The starting design was a 117-residue nanobody (VHH) set against a PTS EIIA type-4 domain-containing protein from Holdemania. It met the target with CDR2, CDR3 and several framework side chains. All structures and outcomes here were computed, not measured: each effect on binding was judged by how the interface of a predicted complex scored.

Target sequence, possibly one domain of the full protein: MFKIALASHGSLCRGMRETARLFTQDVSFIQIFPFYEENPESDAEAQLDAWIQDIHEEDVVVMLTDILWGSVNQKIMLKLQNRTNVHIVTGLNLPLLLEMITMEPQSVTPELISEKVKSCRDSIAFMREVTVEFQDGDE

Starting nanobody: EVQLVESGGGLVQPGGSLTLSCAASGFTIDDMNLAWYRQAPGKKRELVAYILDLDDPDYMKSVKGRFTISRDNAKNSVYLQMNSLRAEDTAVYYCAAFGIIRRLRYWGQGTLVTVSS

Folding the sequences together gives this model.
């Protein structure tokens, strides 16, 4: 089974899933783990642990975290770093989420994930450096 | 010069204990997340333990209850107390420091821990 989860400081992951509704019909399959909320409705770590126990070897899992080396990323690494069917990617942003949710599960490999990540880095751009080129007729 | 320097590794029998130390120079650890990683021969480097500035440590499952990470901001140092050592704990251990707001990343050179009878 294809499983996607988002883990973040605060409600970032909640906002990302909600925003994805503008681009896809169904986001109910996207699991979220918001840590450090001021008024949490649930224990995010307990929910994460229960979700991890439901991961089987035949599953393809993508876990997105917010900040490289941050406490959420480190917590995810401690729990999942040795699971070969779990692909942990950090630096969650909307382009990255949209790339991950549109993958065909049977095509997911570490190489594909790496290519998607490289492509998504280009979506973070200083627009002064982004040029609009006009095609010259004689060049 | 910015450095993290590990010490305290060595040969120890199963069931034994070691304390690893990591001293920082050229920067202060006060606002940084600190971690210990390890790499066994032929294996990928794995996260063992981390500790936040607010003294909120966590551990990989296989070492929880046996290892304790701690920080001493006054001595600019981080420690890993390793108790009830097992053969599978044999690895090169690395300390690391990560700035969250600023993208600062510092790694030590490693210290070897060998658990063997």

Numbering runs sequentially along each chain and follows no antibody scheme. The binder's Leu47 and Tyr50 lay against Gln74 and Leu78 on a target helix, and its Leu52 against Ser71. Binder Asp58 touched Leu78 and formed a salt bridge with Lys75, close to the target's like-charged Glu45. From the framework, Tyr37 hydrogen-bonded to target Gln74, Glu46 bonded to Asn82, and Leu47 made a backbone hydrogen bond with Gln81. On the target loop preceding the helix, Trp69 was flanked by the binder's Phe98, Arg105 and Trp107, and Ile67 met the binder's Ile100.

The first step made four replacements in the binder: alanine 35 to leucine in CDR1, tyrosine 50 to valine and tyrosine 59 to methionine in CDR2, and phenylalanine 98 to isoleucine in CDR3. Ala35 had grazed target Gln74 and Tyr59 had grazed Leu78, while Tyr50 had rested on both and Phe98 on Trp69. The variant scored below the starting design and was dropped. The model could not place it reliably on the target. Losing three aromatic rings at once may have cost too much packing, but no single replacement could be blamed.

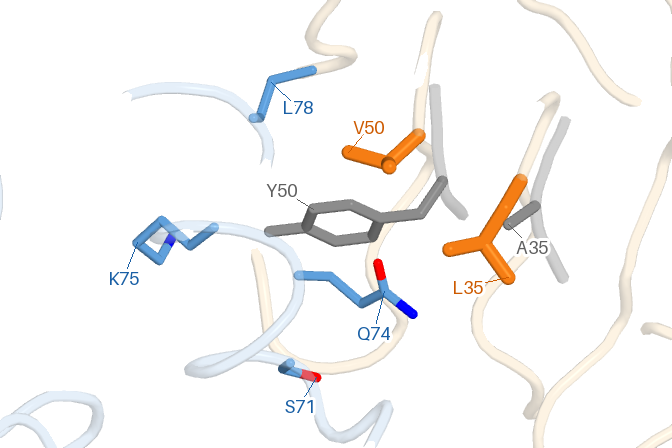
Tyrosine 50 to valine and alanine 35 to leucine, with old side chains in gray, new ones in orange, and target Ser71, Gln74, Lys75 and Leu78 in blue. These views use one predicted model apiece and draw its polar contacts as dashes; the text follows the consensus of the predictions, so the two can differ.

The second step, again from the starting design, changed only tyrosine 59 to leucine, at a CDR2 position that just reached target Leu78. By the model, this variant was far less likely to bind, and it was set aside. No dependable binding pose emerged, and the faint original contact did not explain so large a loss.

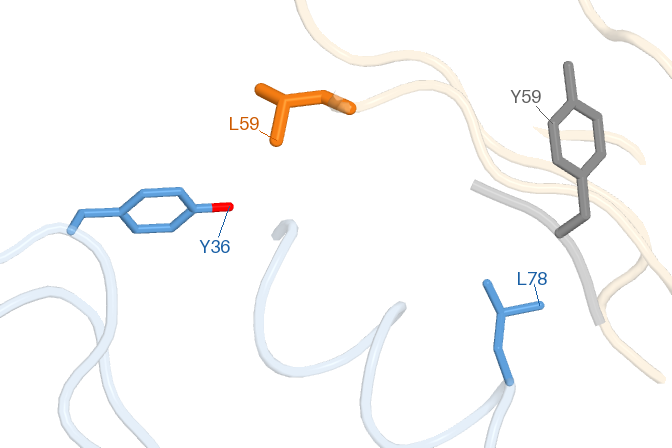
Tyrosine 59 to leucine, with the variant laid onto the earlier design's pose, near target Tyr36 and Leu78.

Next came phenylalanine 98 to proline, where the CDR3 ring had leaned on target Trp69. The result was a far poorer predicted binder, so the starting design remained the current lead. The variant's placement was uncertain. Proline offers no aromatic face to a tryptophan and restricts the backbone, so it may have both removed a contact and distorted the base of CDR3.

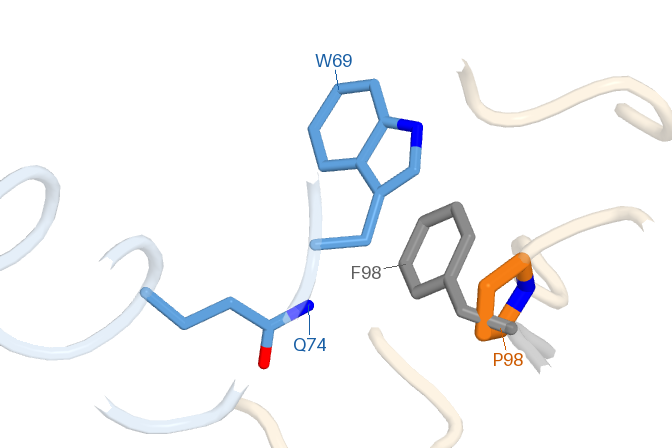
Phenylalanine 98 to proline, shown with target Trp69 and Gln74.

The fourth step changed arginine 105 to glutamate, reversing the charge of another CDR3 side chain that lay against target Trp69. The variant scored far above the starting design and became the current lead. Glu105 lay against Trp69 too, so the gain came with no new partner. One possibility was that a long, positively charged arginine was a liability beside a target that carries more acidic than basic residues overall.

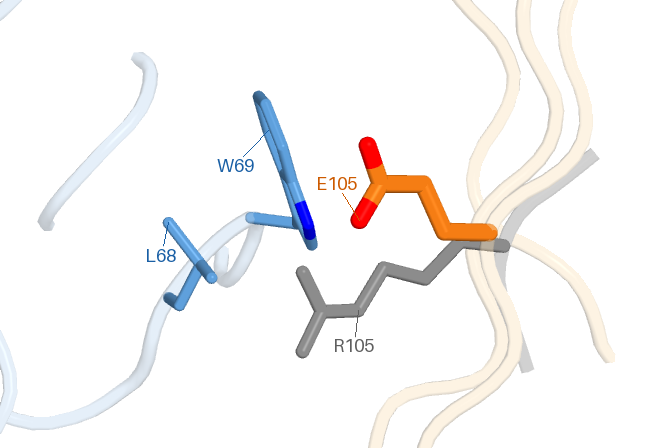
Arginine 105 to glutamate, beside target Leu68 and Trp69.

With Glu105 in place, the fifth step changed isoleucine 100 to valine in CDR3. In the current lead, Ile100 touched target Ile67, Trp69 and Gly70. Predicted binding was about the same, and the replacement was not kept. Valine, also branched and hydrophobic, reached the same residues, which suggested that isoleucine's extra carbon added little.

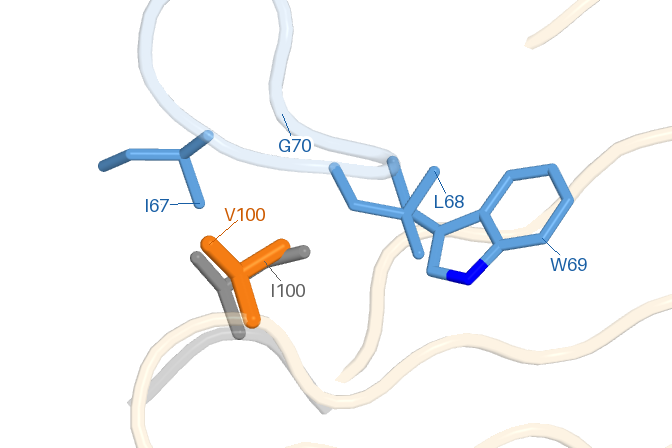
Isoleucine 100 to valine, with target Ile67, Leu68, Trp69 and Gly70.

The sixth step changed glycine 99 to aspartate, at a CDR3 position with no consistent contact with the target. This variant outperformed the current lead in silico and took its place. Asp99 made no lasting contact either, so the interface offered no direct explanation. Replacing a flexible glycine may have steadied the loop between Phe98 and Ile100, or the added negative charge may have helped from a distance.

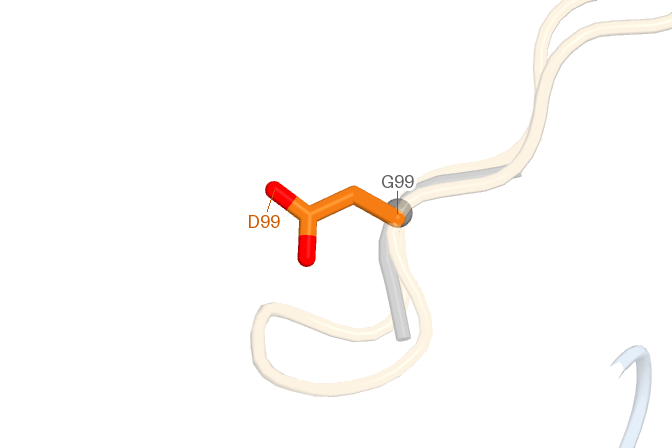
Glycine 99 to aspartate, with no target residue close enough to be drawn.

Working from the design with Asp99 and Glu105, the seventh step changed tyrosine 50 to serine. This CDR2 tyrosine had covered Gln74 and Leu78 on the target helix. The variant scored about level with the current lead and was not carried forward. The short serine only brushed those residues, so the large ring was apparently dispensable here, perhaps because binder Leu47 shared the same patch.

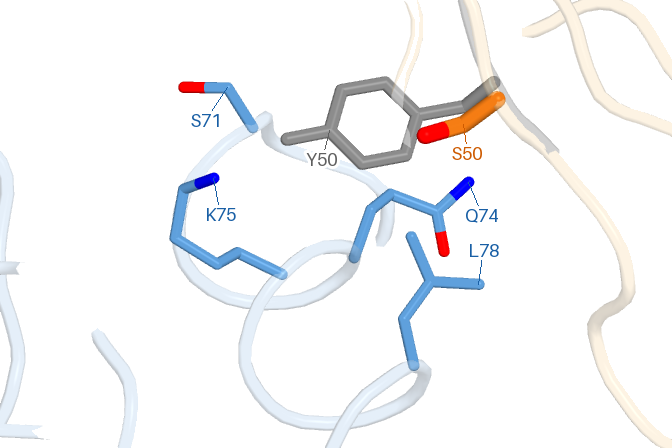
Tyrosine 50 to serine, facing target Ser71, Gln74, Lys75 and Leu78.

The eighth step combined tyrosine 50 to phenylalanine, leucine 54 to aspartate and proline 57 to threonine in CDR2 with isoleucine 100 to valine in CDR3. Tyr50 had rested on target Gln74 and Leu78, and Ile100 on Ile67, Trp69 and Gly70; Leu54 and Pro57 had no regular target partners. The combination was a better predicted binder and became the current lead, with all four replacements retained. Phe50 kept the tyrosine's contacts, Val100 kept Ile67 and Trp69 but not Gly70, and Asp54 and Thr57 stayed clear of the interface. The contacts did not reveal the source of the gain. Valine alone had been neutral, which hinted at the shape or charge of CDR2 without singling out any replacement.

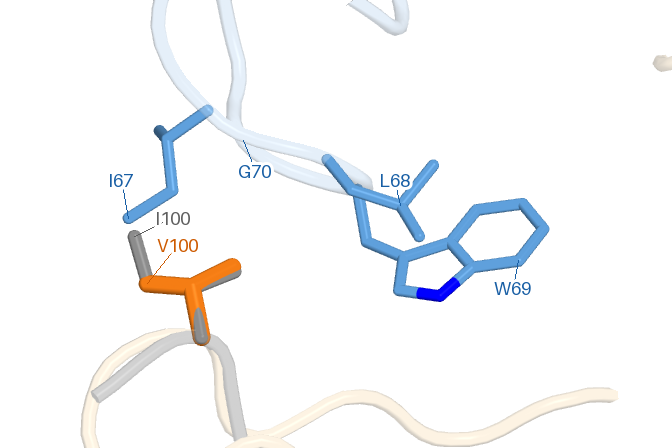
Isoleucine 100 to valine, one of this step's replacements, near target Ile67, Leu68, Trp69 and Gly70.

The ninth step changed glutamate 105 to tyrosine. In the current lead, Glu105 both lay against target Trp69 and hydrogen-bonded to it. The model rated the variant about equally likely to bind, and glutamate stayed. Tyr105 gave up the hydrogen bond but spread across Leu68 and Trp69. Elsewhere, binder Phe50 gained a contact with target Lys75, while Asp58 lost its salt bridge to that lysine. Added packing may have offset the lost polar contacts. That an uncharged residue served as well also suggested that the earlier gain here owed much to removing arginine.

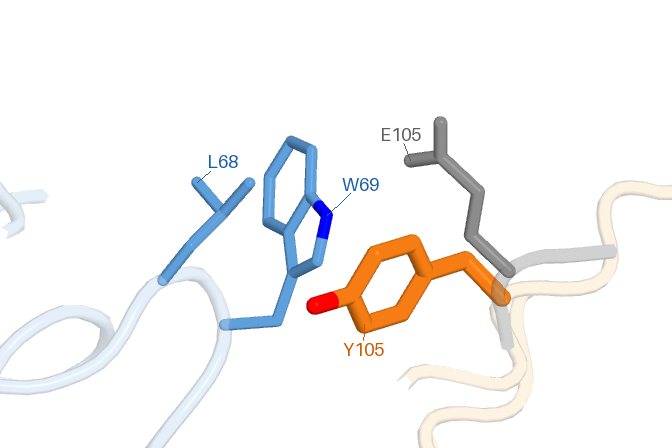
Glutamate 105 to tyrosine, alongside target Leu68 and Trp69.

The tenth step changed leucine 52 to tyrosine, where CDR2 met target Ser71. The variant underperformed the current lead in silico and was discarded. Tyr52 still touched Ser71 and found no further partner. No lost contact accounted for the drop, though the larger, stiffer ring may have fitted poorly at this end of the helix.

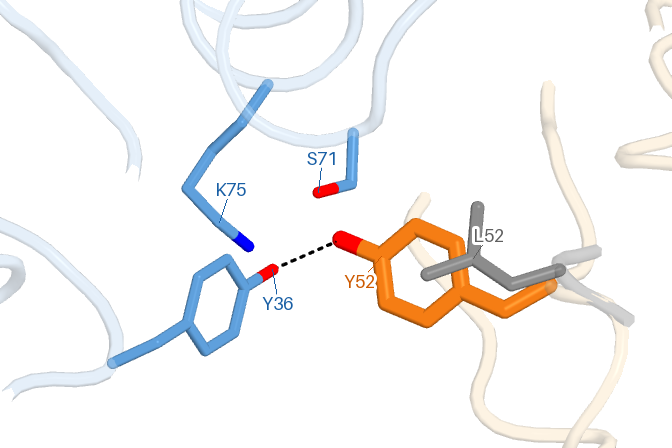
Leucine 52 to tyrosine, with target Tyr36, Ser71 and Lys75.

The eleventh step changed leucine 52 to glutamine, at the same contact with target Ser71. The prediction hardly moved, and leucine was retained. Gln52 stayed against Ser71, which binder Phe50 now reached as well. A flexible polar side chain seemed to serve as well as a hydrophobic one beside this small, polar residue.

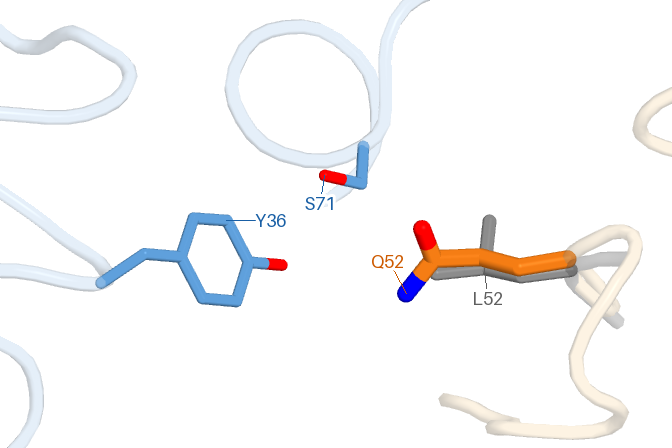
Leucine 52 to glutamine, near target Tyr36 and Ser71.

The twelfth step changed phenylalanine 50 to glutamate, aspartate 58 to tyrosine and tyrosine 59 to aspartate in CDR2, together with phenylalanine 98 to leucine in CDR3. Phe50 had covered target Gln74 and Leu78, and Asp58 had paired with Lys75 and touched Leu78, with Glu45 nearby. Tyr59 had skimmed Leu78, and Phe98 had rested on Trp69. The set was predicted to destabilize the complex severely, and none of it was kept. Glu50 touched and hydrogen-bonded to Gln74 but left Leu78. Tyr58 made no salt bridge and only grazed Lys75 and Leu78, Asp59 still skimmed Leu78, and Leu98 remained on Trp69. Thinner cover over Leu78, the missing charge pair and the lost ring at position 98 could all have contributed, but their effects could not be separated.

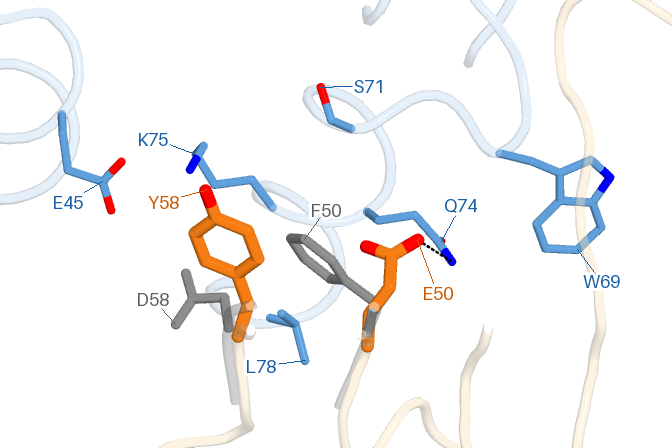
Phenylalanine 50 to glutamate and aspartate 58 to tyrosine, among target Glu45, Trp69, Ser71, Gln74, Lys75 and Leu78.

The thirteenth step changed phenylalanine 98 to serine, exchanging the ring beside target Trp69 for a small polar group. The variant scored below the current lead, which kept its phenylalanine. Ser98 still contacted Trp69, but probably offered the broad indole ring much less nonpolar surface.

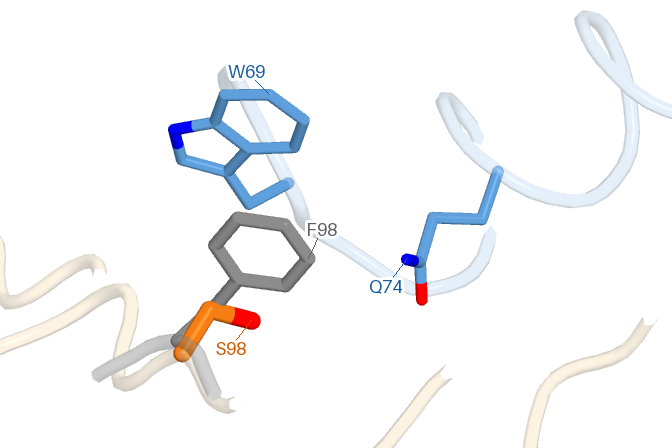
Phenylalanine 98 to serine, next to target Trp69 and Gln74.

The fourteenth step changed tyrosine 59 to isoleucine, at the glancing CDR2 contact with target Leu78. The variant performed on a par with the current lead in silico and was not adopted. Ile59 touched Leu78 just as lightly, as might be expected at the rim of an interface. The large loss with leucine in the second step therefore did not show a general need for a ring. That replacement had been made in the starting design, which may have been less tolerant of change.

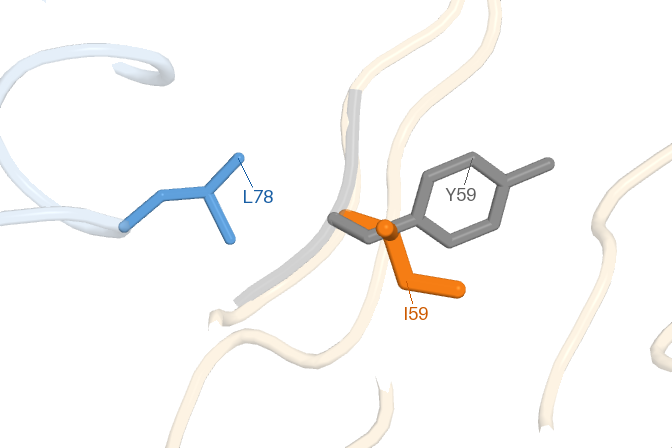
Tyrosine 59 to isoleucine, beside target Leu78.

The fifteenth step changed phenylalanine 98 to glutamate, placing a charge where the ring had met target Trp69. By the model, the variant was less likely to bind, and it was rejected. Glu98 touched Trp69 and formed a hydrogen bond to target Gln74, but binder Tyr37 lost its own bond to Gln74 and binder Trp107 came away from Trp69. The new bond seemed to come at the expense of an existing one, and the phenylalanine may have helped hold the aromatic cluster together.

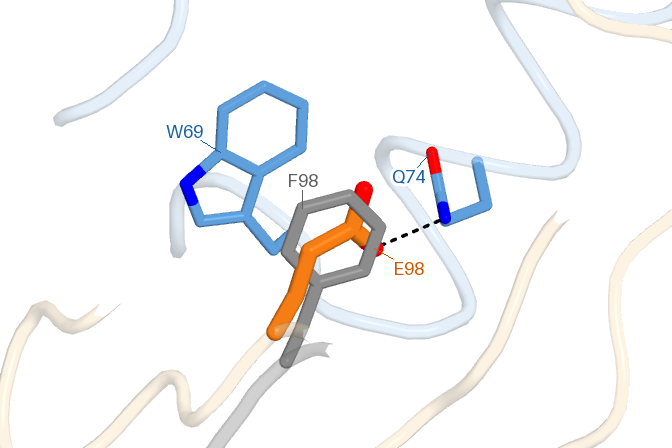
Phenylalanine 98 to glutamate, with target Trp69 and Gln74.

The sixteenth step changed tyrosine 59 to phenylalanine, removing only the hydroxyl from a side chain at the edge of target Leu78. The two designs were comparable predicted binders, and tyrosine stayed. Phe59 kept the same marginal contact, suggesting that the hydroxyl contributed little.

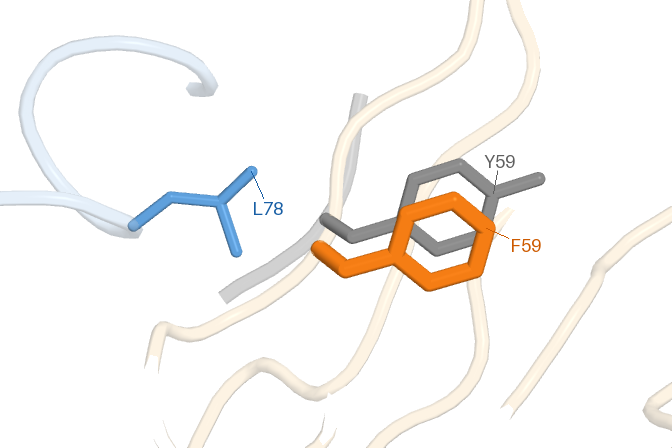
Tyrosine 59 to phenylalanine, near target Leu78.

The seventeenth step changed glutamate 105 to proline, at the CDR3 position that touched and hydrogen-bonded to target Trp69. This variant scored far below the current lead and was dropped. Pro105 remained against Trp69 without the hydrogen bond, and target Lys75 gained a contact with binder Phe50 while losing its salt bridge with Asp58. Tyrosine at 105 had given up the same polar contacts at no evident cost, so the likelier cause was proline itself, which lacks a backbone NH and may have bent CDR3 near Trp107.

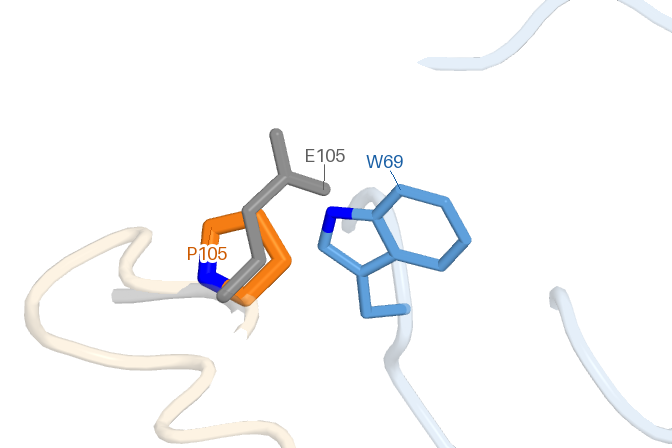
Glutamate 105 to proline, beside target Trp69.

The eighteenth step changed leucine 52 to asparagine, where the leucine had rested on target Ser71. Modelled binding was essentially unchanged, and the current lead stood. Asn52 hydrogen-bonded to Ser71, binder Asn33 gained a hydrogen bond to the backbone of target Trp69, and binder Phe50 reached Ser71. The added bonds brought no net advantage, possibly because polar groups must give up bonds to water to form them.

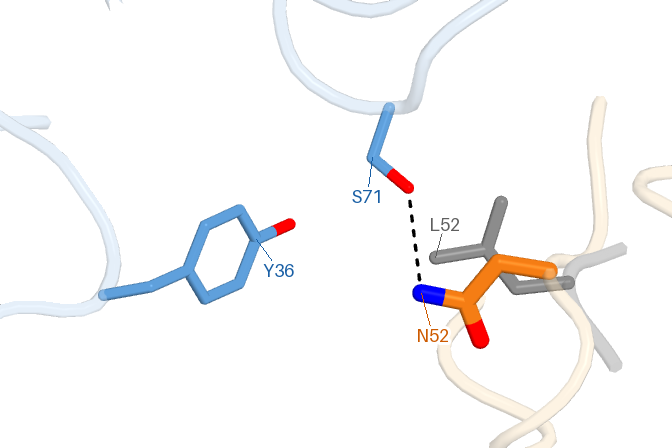
Leucine 52 to asparagine, with target Tyr36 and Ser71.

The best design overall was the one from the eighth step, a far better predicted binder than the starting design, with a confidently modelled interface. It carried tyrosine 50 to phenylalanine, leucine 54 to aspartate, proline 57 to threonine, glycine 99 to aspartate, isoleucine 100 to valine and arginine 105 to glutamate.

Its sequence: EVQLVESGGGLVQPGGSLTLSCAASGFTIDDMNLAWYRQAPGKKRELVAFILDDDDTDYMKSVKGRFTISRDNAKNSVYLQMNSLRAEDTAVYYCAAFDVIRRLEYWGQGTLVTVSS

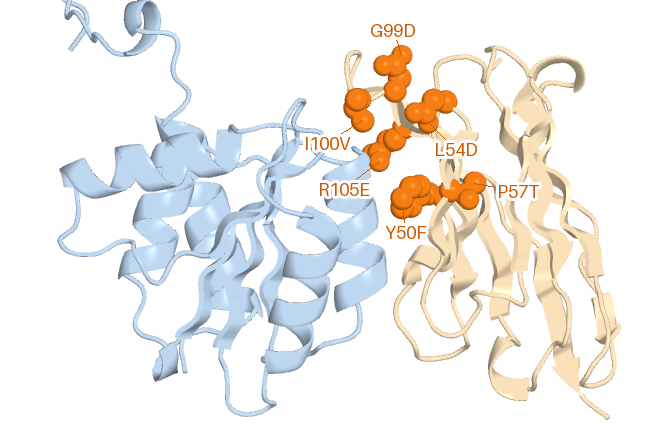
The whole final complex, with the target in pale blue, the binder in pale orange, and the side chains that differ from the start as orange spheres.

Taken together, the predictions favored a binder that surrounded the target's Trp69 and covered Gln74 and Leu78 on the adjoining helix. Around Trp69, they favored phenylalanine at binder position 98, glutamate or tyrosine at 105, and valine or isoleucine at 100, with aspartate preferred to glycine at 99. Along the helix, the best design used Phe50 for packing and Asp58 to pair with target Lys75, although serine at 50 and loss of that salt bridge were each tolerated in one variant. Position 52 accepted leucine, glutamine or asparagine, and position 59 in the best design accepted tyrosine, phenylalanine or isoleucine. The framework's Tyr37 and Glu46 supplied hydrogen bonds and its Leu47 and Trp107 supplied packing, though none was varied. The predictions disfavored proline at 98 or 105, arginine at 105, serine or glutamate at 98, a bulky tyrosine at 52 and, at least in the starting design, leucine at 59. They also went against both combinations that removed the rings at 50, 59 and 98 together.